# A nanobody interface on a CBS domain-containing protein

The target was a CBS domain-containing protein from Gammaproteobacteria, possibly a single domain of it. Its site consisted mainly of helices and loops, with acidic side chains among nonpolar ones.

Target sequence: MKTLTYVSTKSVNDLTWPTTYDNTNIYSSALSVLTDFQTAGPRVIESNTRADELVQLMKKEHVRMKIVVDTHNHFVGVISLEDLSEDVFIKQVAEGYKRSELMVADLMRPKETLLALSYTSLKNSDIESLLYSQRENTLQHLLVIDEGTKTIRGLISSNDIVRQLRLDVDVAFSSFEHTYHSAILGQKFQSRSLKVA

Starting nanobody (VHH) sequence: QVQLVESGGGVVQPGRSLRLSCAASGFLVENYAMGWYRQAPGKQRELVAYILSYSGITRYADSVKGRFTISRDNSKNTMYLQMNSLKPEDTAVYYCARLDLYRDLVLYWGQGTQVTVSS

Co-folded model of the target and the binder:
């Protein structure tokens, strides 16, 4: 029987990071910008969580979106910091709700209202084709489904594309539309938003 | 498959009561905002009452406050509308619905049940 032994961390200062030897560009596989849930499980929140508590948790974790599951761990929707903005809470209080009465289930985008890309389609595409297909998409996140297993396979974030392509785009406004214009058309968006219908 | 099936409608005299039921399948009623709508002849469909997910907080249209009570039984996966002191103007087809209140959307409708209040 082999025994496991401890080593001291006293003199260890560094962390291992992923190798960055691949330079991503618009001709790279669209899979290169996928957060694949097979390798890095989804960030989930239960639908019976108080919305005001989730705001604080997401800010502390530095995450902008959560996958919503019910009490049986089934996918029911998505929720983002935009869905939890102060303006949303002010509107709901004006409708007569207390902040503590609103649950994630009440403010989430339910799965019935969502669209996703196919994993197979993404697998056969590059970032240029992905961005072109999303050139009018004003959102920052896009789900990817595996149609064969009927599961949510992963997530694409426009902010991840901006970062991997090293684009000069304000991340607060880095929707798929803005990312397309910057990466493909060479346009630079400012903090004053330009809205395309 | 999501289904909503209403029952309990009928013909009653003014001042009487009815209890509508909405049996849900394909989802848990406690996980979503649910509501009752009604459509009188020649009128648009209007929201009567709703109940929030999990918290179960209820809201009512002014025309039914104090007379109607929305509730749910999570163990039976069923939503109810208790309608007391019925008036002729309550005559309508009543629909249960699963809602997205923040976006003002009805995601699923039932088929409807007729309520007629007449002498």
């Amino acid at each position: 029987m082999k025994t496991l032994t401890y080593v001291s961390t006293k003199s260890v200062n560094d962390l291992t990071w992923p190798t960055t030897y691949d330079n991503t560009n618009i001709y790279s596989s669209a899979l290169s910008v996928l957060t694949d849930f097979q390798t890095a499980g989804p960030r989930v929140i239960e639908s019976n969580t108080r919305a005001d508590e989730l705001v604080q948790l997401m800010k502390k974790e530095h995450v902008r979106m959560k996958i919503v599951v019910d009490t049986h761990n089934h996918f029911v929707g998505v929720i983002s910091l935009e869905d939890l903005s102060e303006d949303v809470f002010i509107k709901q209080v004006a409708e007569g709700y207390k902040r503590s009465e609103l649950m994630v289930a009440d403010l989430m985008r339910p799965k019935e209202t969502l669209l996703a890309l196919s994993y197979t389609s993404l697998k056969n595409s590059d970032i240029e084709s992905l961005l072109y297909s999303q050139r009018e998409n004003t959102l920052q996140h896009l789900l990817v489904i595996d149609e064969g297993t009927k599961t949510i396979r992963g997530l694409i974030s426009s902010n991840d594309i901006v970062r991997q392509l090293r684009l000069d785009v304000d991340v607060a406004f880095s929707s798929f539309e803005h990312t397309y214009h910057s990466a493909i058309l060479g346009q630079k968006f400012q903090s004053r938003s330009l809205k395309v219908a | 498959q999501v289904q909503l099936v209403e029952s309990g409608g009928g013909v009653v005299q003014p001042g009487r009561s009815l209890r509508l039921s909405c049996a849900a399948s394909g989802f848990l009623v406690e996980n979503y905002a649910m509501g009752w709508y009604r459509q009188a002849p020649g009128k648009q469909r209007e929201l009567v009452a709703y109940i929030l997910s999990y918290s179960g907080i209820t809201r009512y249209a002014d025309s039914v406050k104090g007379r109607f009570t929305i509730s749910r039984d999570n163990s039976k996966n069923t939503m109810y509308l208790q309608m007391n002191s019925l008036k002729p103007e309550d005559t309508a087809v009543y629909y249960c619905a699963r809602l997205d209140l923040y976006r003002d959307l009805v995601l699923y409708w039932g088929q409807g049940t007729q309520v007629t209040v007449s002498s």

All structures and changes in binding described here were computed, and none was measured. Residues are numbered sequentially along each chain, not by an antibody scheme. Every mutation was made in the binder, on the parent sequence, meaning the best design up to that point.

## The CDR2 and CDR3 contacts

Introduced into the starting sequence, S to P at position 53 with Y to V at position 54 produced a large predicted loss in binding. In CDR2, S53 had hydrogen-bonded to target D106 through both backbone and side chain. Y54 had hydrogen-bonded to target S47 and rested against S47, N48, M103 and A105. The variant could not be placed reliably on the target, and the loss could not be assigned to either mutation alone.

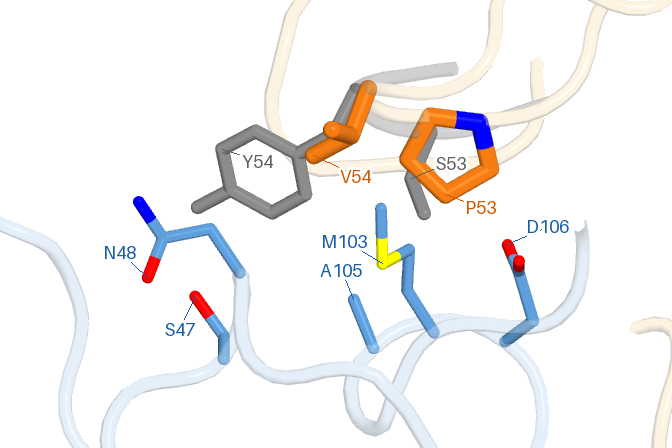
S to P at position 53 and Y to V at position 54, laid onto the parent's pose near target S47, N48 and D106, with old side chains gray, new ones orange and target residues blue. Dashes in these pictures mark polar contacts in a single prediction; the text follows the consensus of the predictions, so the two can differ.

Against the same parent sequence, Y to I at position 108 was predicted to make a much poorer binder. This CDR3 tyrosine had lain against target E112, and no dependable binding geometry emerged with isoleucine. A short, branched side chain may have been unable to replace the broad face of the ring.

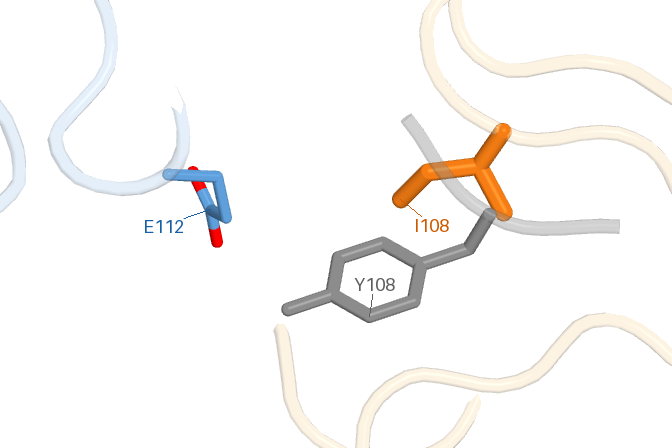
Y to I at position 108, beside target E112.

The mutation R to I at position 103 sharply weakened predicted affinity. The CDR3 arginine had formed a salt bridge with target D83 and hydrogen bonds to the backbone of target L107 and M108, while lying against the like-charged target R109. The variant's placement was uncertain, but isoleucine has neither the charge nor the side-chain donors for those polar contacts.

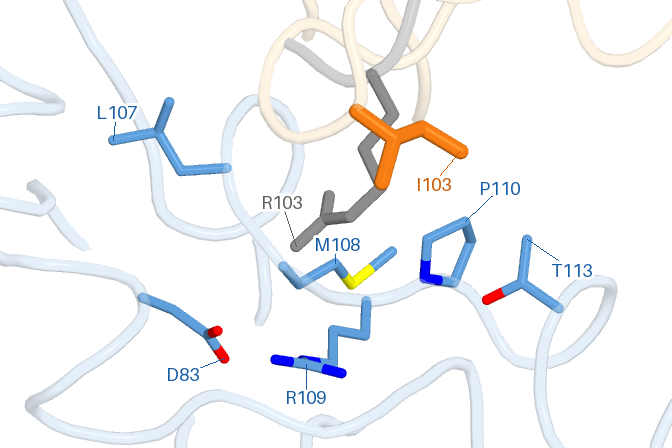
R to I at position 103, among target D83, L107, M108 and R109.

When Y to L at position 54 and R to H at position 103 were applied together, binding was expected to weaken greatly. No trustworthy model of the complex resulted. Leucine lacks the hydroxyl that had reached target S47, and histidine, short and mostly neutral, seemed an unlikely partner for target D83. Either mutation or both could have been responsible.

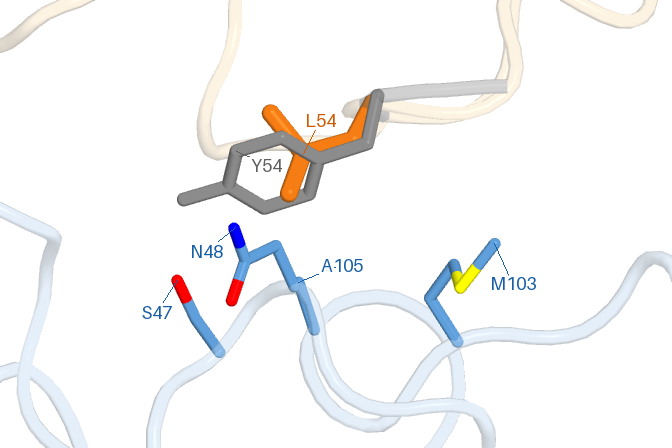
Y to L at position 54, with target S47, N48, M103 and A105.

## CDR2 between target Y97 and S47

The complex bearing Y to F at position 50 and L to R at position 52 was predicted to be tighter than the parent's. F50 gave up a hydrogen bond to target Y97 and only grazed it. R52 lay against Y97 as leucine had, while adding a hydrogen bond to target Q92 and a salt bridge with target D106. Elsewhere, binder L28 met target H72, and binder S53 lost its backbone hydrogen bond to D106. Arginine's nonpolar stem and charged tip plausibly suited this mixed surface, although the two mutations were not separated. This variant became the parent sequence.

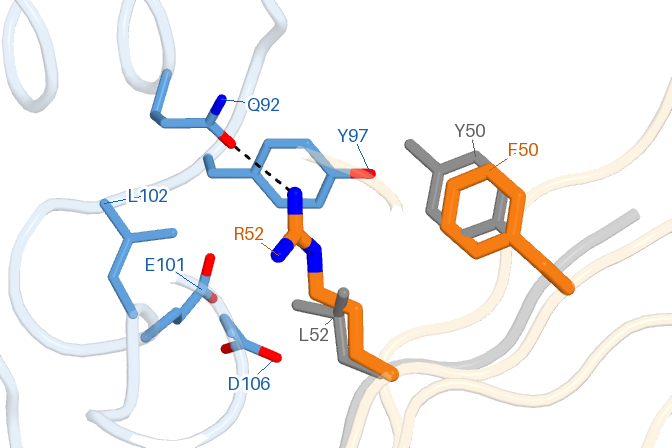
Y to F at position 50 and L to R at position 52, near target Q92, Y97 and D106.

Predicted affinity after F to Y at position 50 and Y to V at position 54 was reduced. Y50 regained its hydrogen bond to target Y97, but V54 reached only target N48 and M103, losing S47 and A105. In CDR3, Y102 lost its packing against target L107, and R103 its hydrogen bond to that residue's backbone. The restored bond at position 50 apparently did not offset these losses.

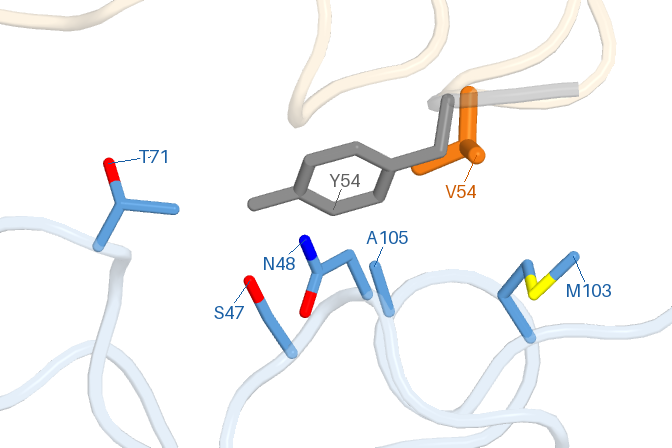
Y to V at position 54, with target S47, N48, M103 and A105.

Introduced into the parent sequence, Y to N at position 54 with Y to H at position 108 produced a steep loss in modelled binding. Y54 had covered the patch around target S47, and Y108 in this parent both touched and hydrogen-bonded to target E112. The smaller polar replacements may have offered too little packing surface, but their contacts could not be established.

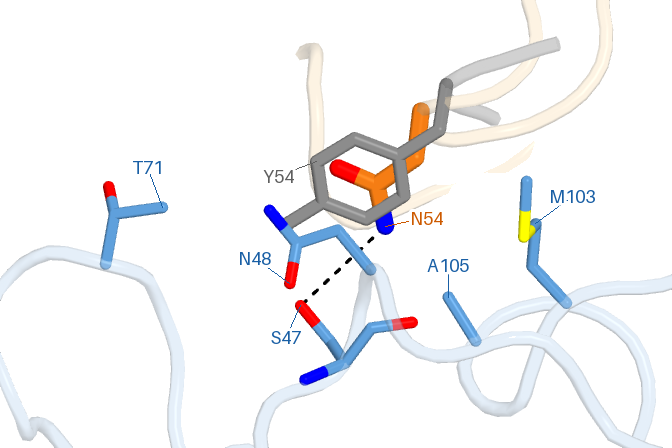
Y to N at position 54, near target S47, N48, M103 and A105.

Against the parent sequence, Y to L at position 54 alone was predicted to leave a poorer binder. Leucine stayed against target N48 but lost the hydrogen bond to S47 and the packing with S47, M103 and A105. Hydrophobicity alone therefore seemed insufficient at this partly polar patch.

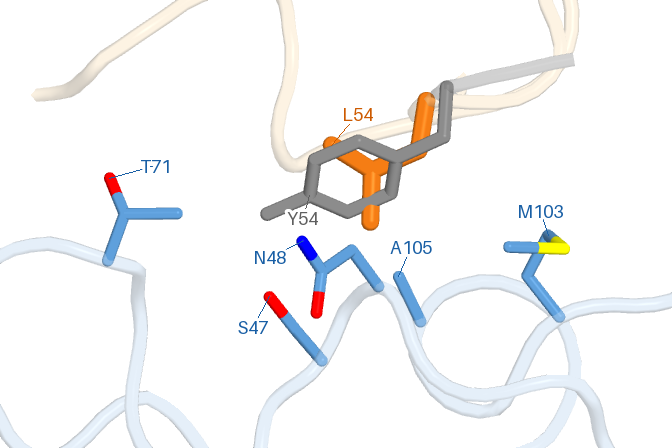
Y to L at position 54, facing target S47, N48, M103 and A105.

The mutation R to Y at position 52 greatly weakened computed affinity. The variant had no well-defined position on the target. Tyrosine could in principle pack against target Y97, but could not keep the salt bridge with target D106, suggesting that arginine's charge or flexible reach mattered.

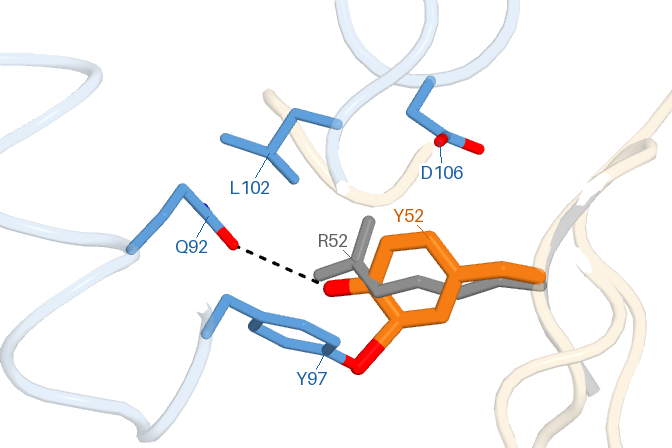
R to Y at position 52, among target Q92, Y97, L102 and D106.

## The surface around target A105 and M108

When N to V at position 31 was applied, binding was expected to strengthen greatly. N31, in CDR1, had only brushed target S47, D70 and A105. Valine kept those light contacts and also skimmed target M108, while binder Y32 settled against that methionine. A nonpolar residue may have helped seat CDR1 there, though these modest changes did not fully explain so large a gain. V31 was carried forward in the parent sequence.

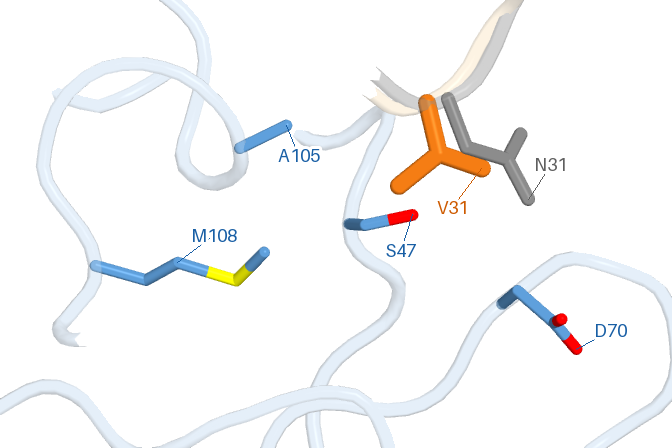
N to V at position 31, near target S47, D70, A105 and M108.

The complex bearing Y to W at position 54 was predicted to be far looser than the new parent's. Tryptophan kept the hydrogen bond to target S47 and most of the packing, but exchanged target A105 for T71, and binder Y32 lost its contact with target M108. The larger ring may have disturbed the neighbouring CDR1.

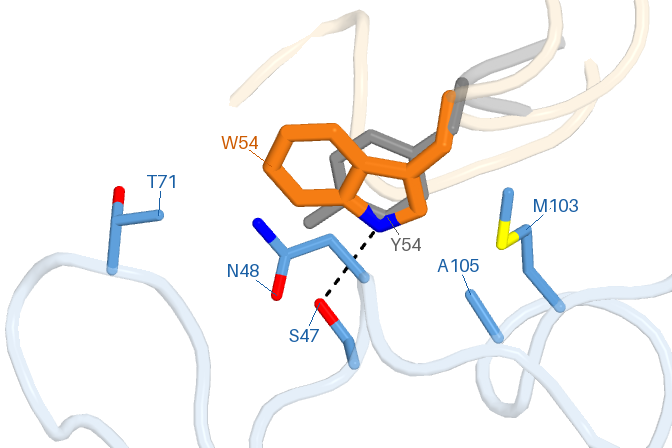
Y to W at position 54, with target S47, N48, T71, M103 and A105.

Modelled affinity after R to K at position 103 was reduced. Lysine kept the hydrogen bond to the backbone of target L107 but lost the target's D83 salt bridge, M108 backbone bond and R109 contact. Binder Y102 gained a contact with target L102. Positive charge alone seemed inadequate, probably because arginine's flat guanidinium group can engage several partners at once.

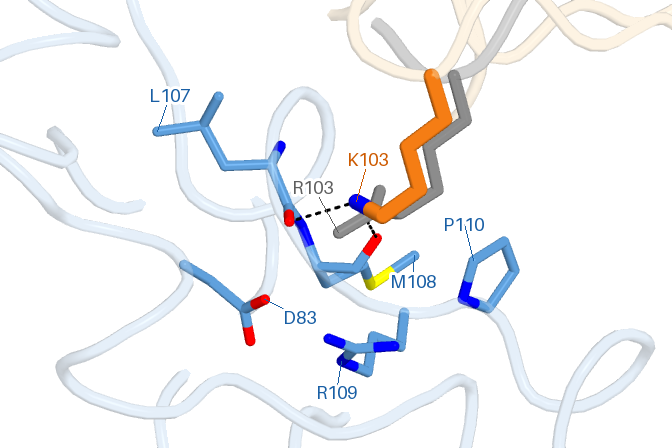
R to K at position 103, among target D83, L107, M108 and R109.

## The loops flanking target D106 and L107

Introduced into the parent sequence, S to P at position 53 produced a predicted gain in binding. Serine's remaining hydrogen bond to target D106 gave way to proline packing against target A105 and D106. Proline cannot donate a backbone hydrogen bond, but the backbone bond here had already gone when F50 and R52 arrived, so the ring may have added contact and rigidity at little cost. P53 joined the parent sequence.

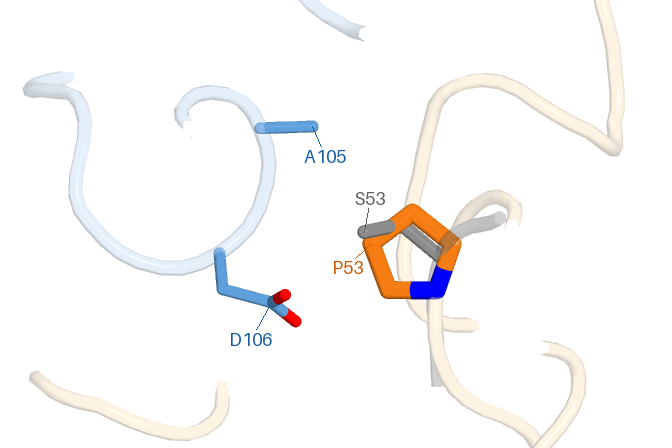
S to P at position 53, beside target A105 and D106.

Against that parent, S to T at position 55 with Y to A at position 102 was predicted to make a better binder. S55 had scarcely reached target E101, whereas threonine, with its extra methyl group, rested on target M103. A102 stayed against target L107 but gave up target V88. Binder R59 traded a hydrogen bond to the backbone of target E95 for one to Y97, and binder L28 left target H72. Neither mutation could be credited alone, and both were carried forward.

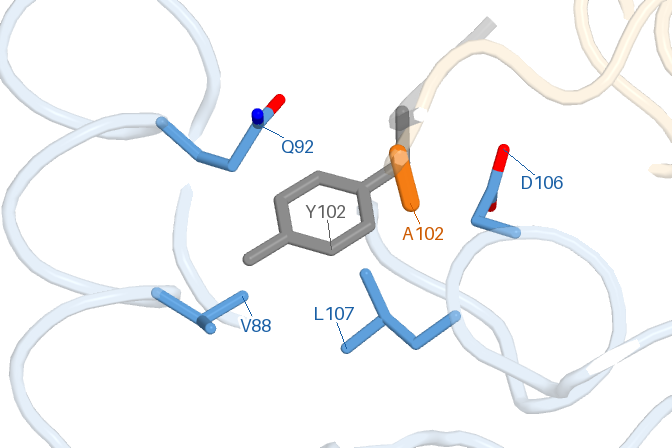
Y to A at position 102, near target V88, Q92, D106 and L107.

The pair R to Y at position 52 and D to G at position 100 severely weakened predicted affinity. R52 had linked target Q92, Y97 and D106, and D100 had leaned on target P110. No reliable arrangement was found for the variant. The result echoed the earlier tyrosine at position 52, leaving the effect of glycine unknown.

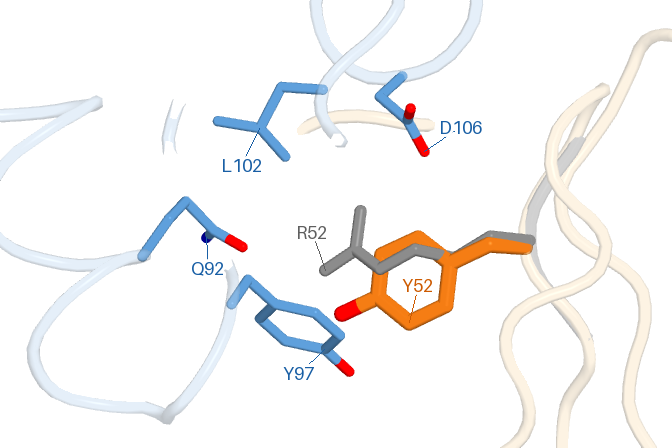
R to Y at position 52, laid onto the parent's pose near target Q92, Y97, L102 and D106.

## The whole interface

The best design carried V31, F50, R52, P53, T55 and A102. It was predicted to bind far better than the starting nanobody, and its interface was modelled with confidence.

Final sequence: QVQLVESGGGVVQPGRSLRLSCAASGFLVEVYAMGWYRQAPGKQRELVAFIRPYTGITRYADSVKGRFTISRDNSKNTMYLQMNSLKPEDTAVYYCARLDLARDLVLYWGQGTQVTVSS

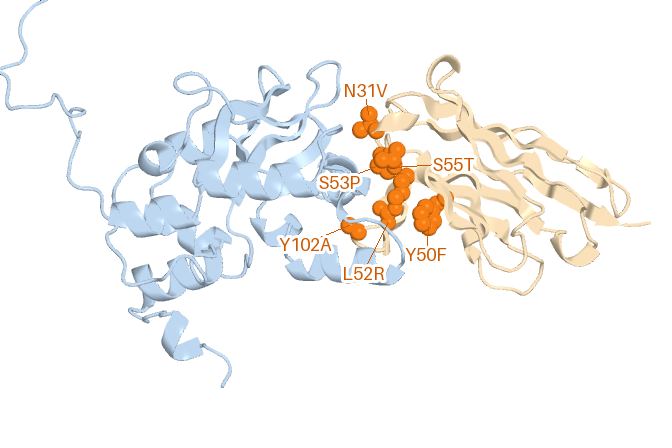
The whole final complex, with the target pale blue, the binder pale orange and the side chains that differ from the start as orange spheres.

The predictions favored a binder with arginine at position 52, spanning target Q92, Y97 and D106, and at position 103, joining target D83 to the nearby backbone. They favored tyrosine at position 54, over target S47 and N48, and at position 108, against target E112, which also formed a salt bridge with binder R98.

Around these anchors, the predictions preferred compact side chains facing nonpolar target residues: valine at position 31, proline at position 53 in the presence of R52 and Y54, and, as a pair, threonine at 55 and alanine at 102. They argued against smaller or bulkier replacements for Y54, tyrosine at position 52, isoleucine at position 108, and replacing R103, even with lysine.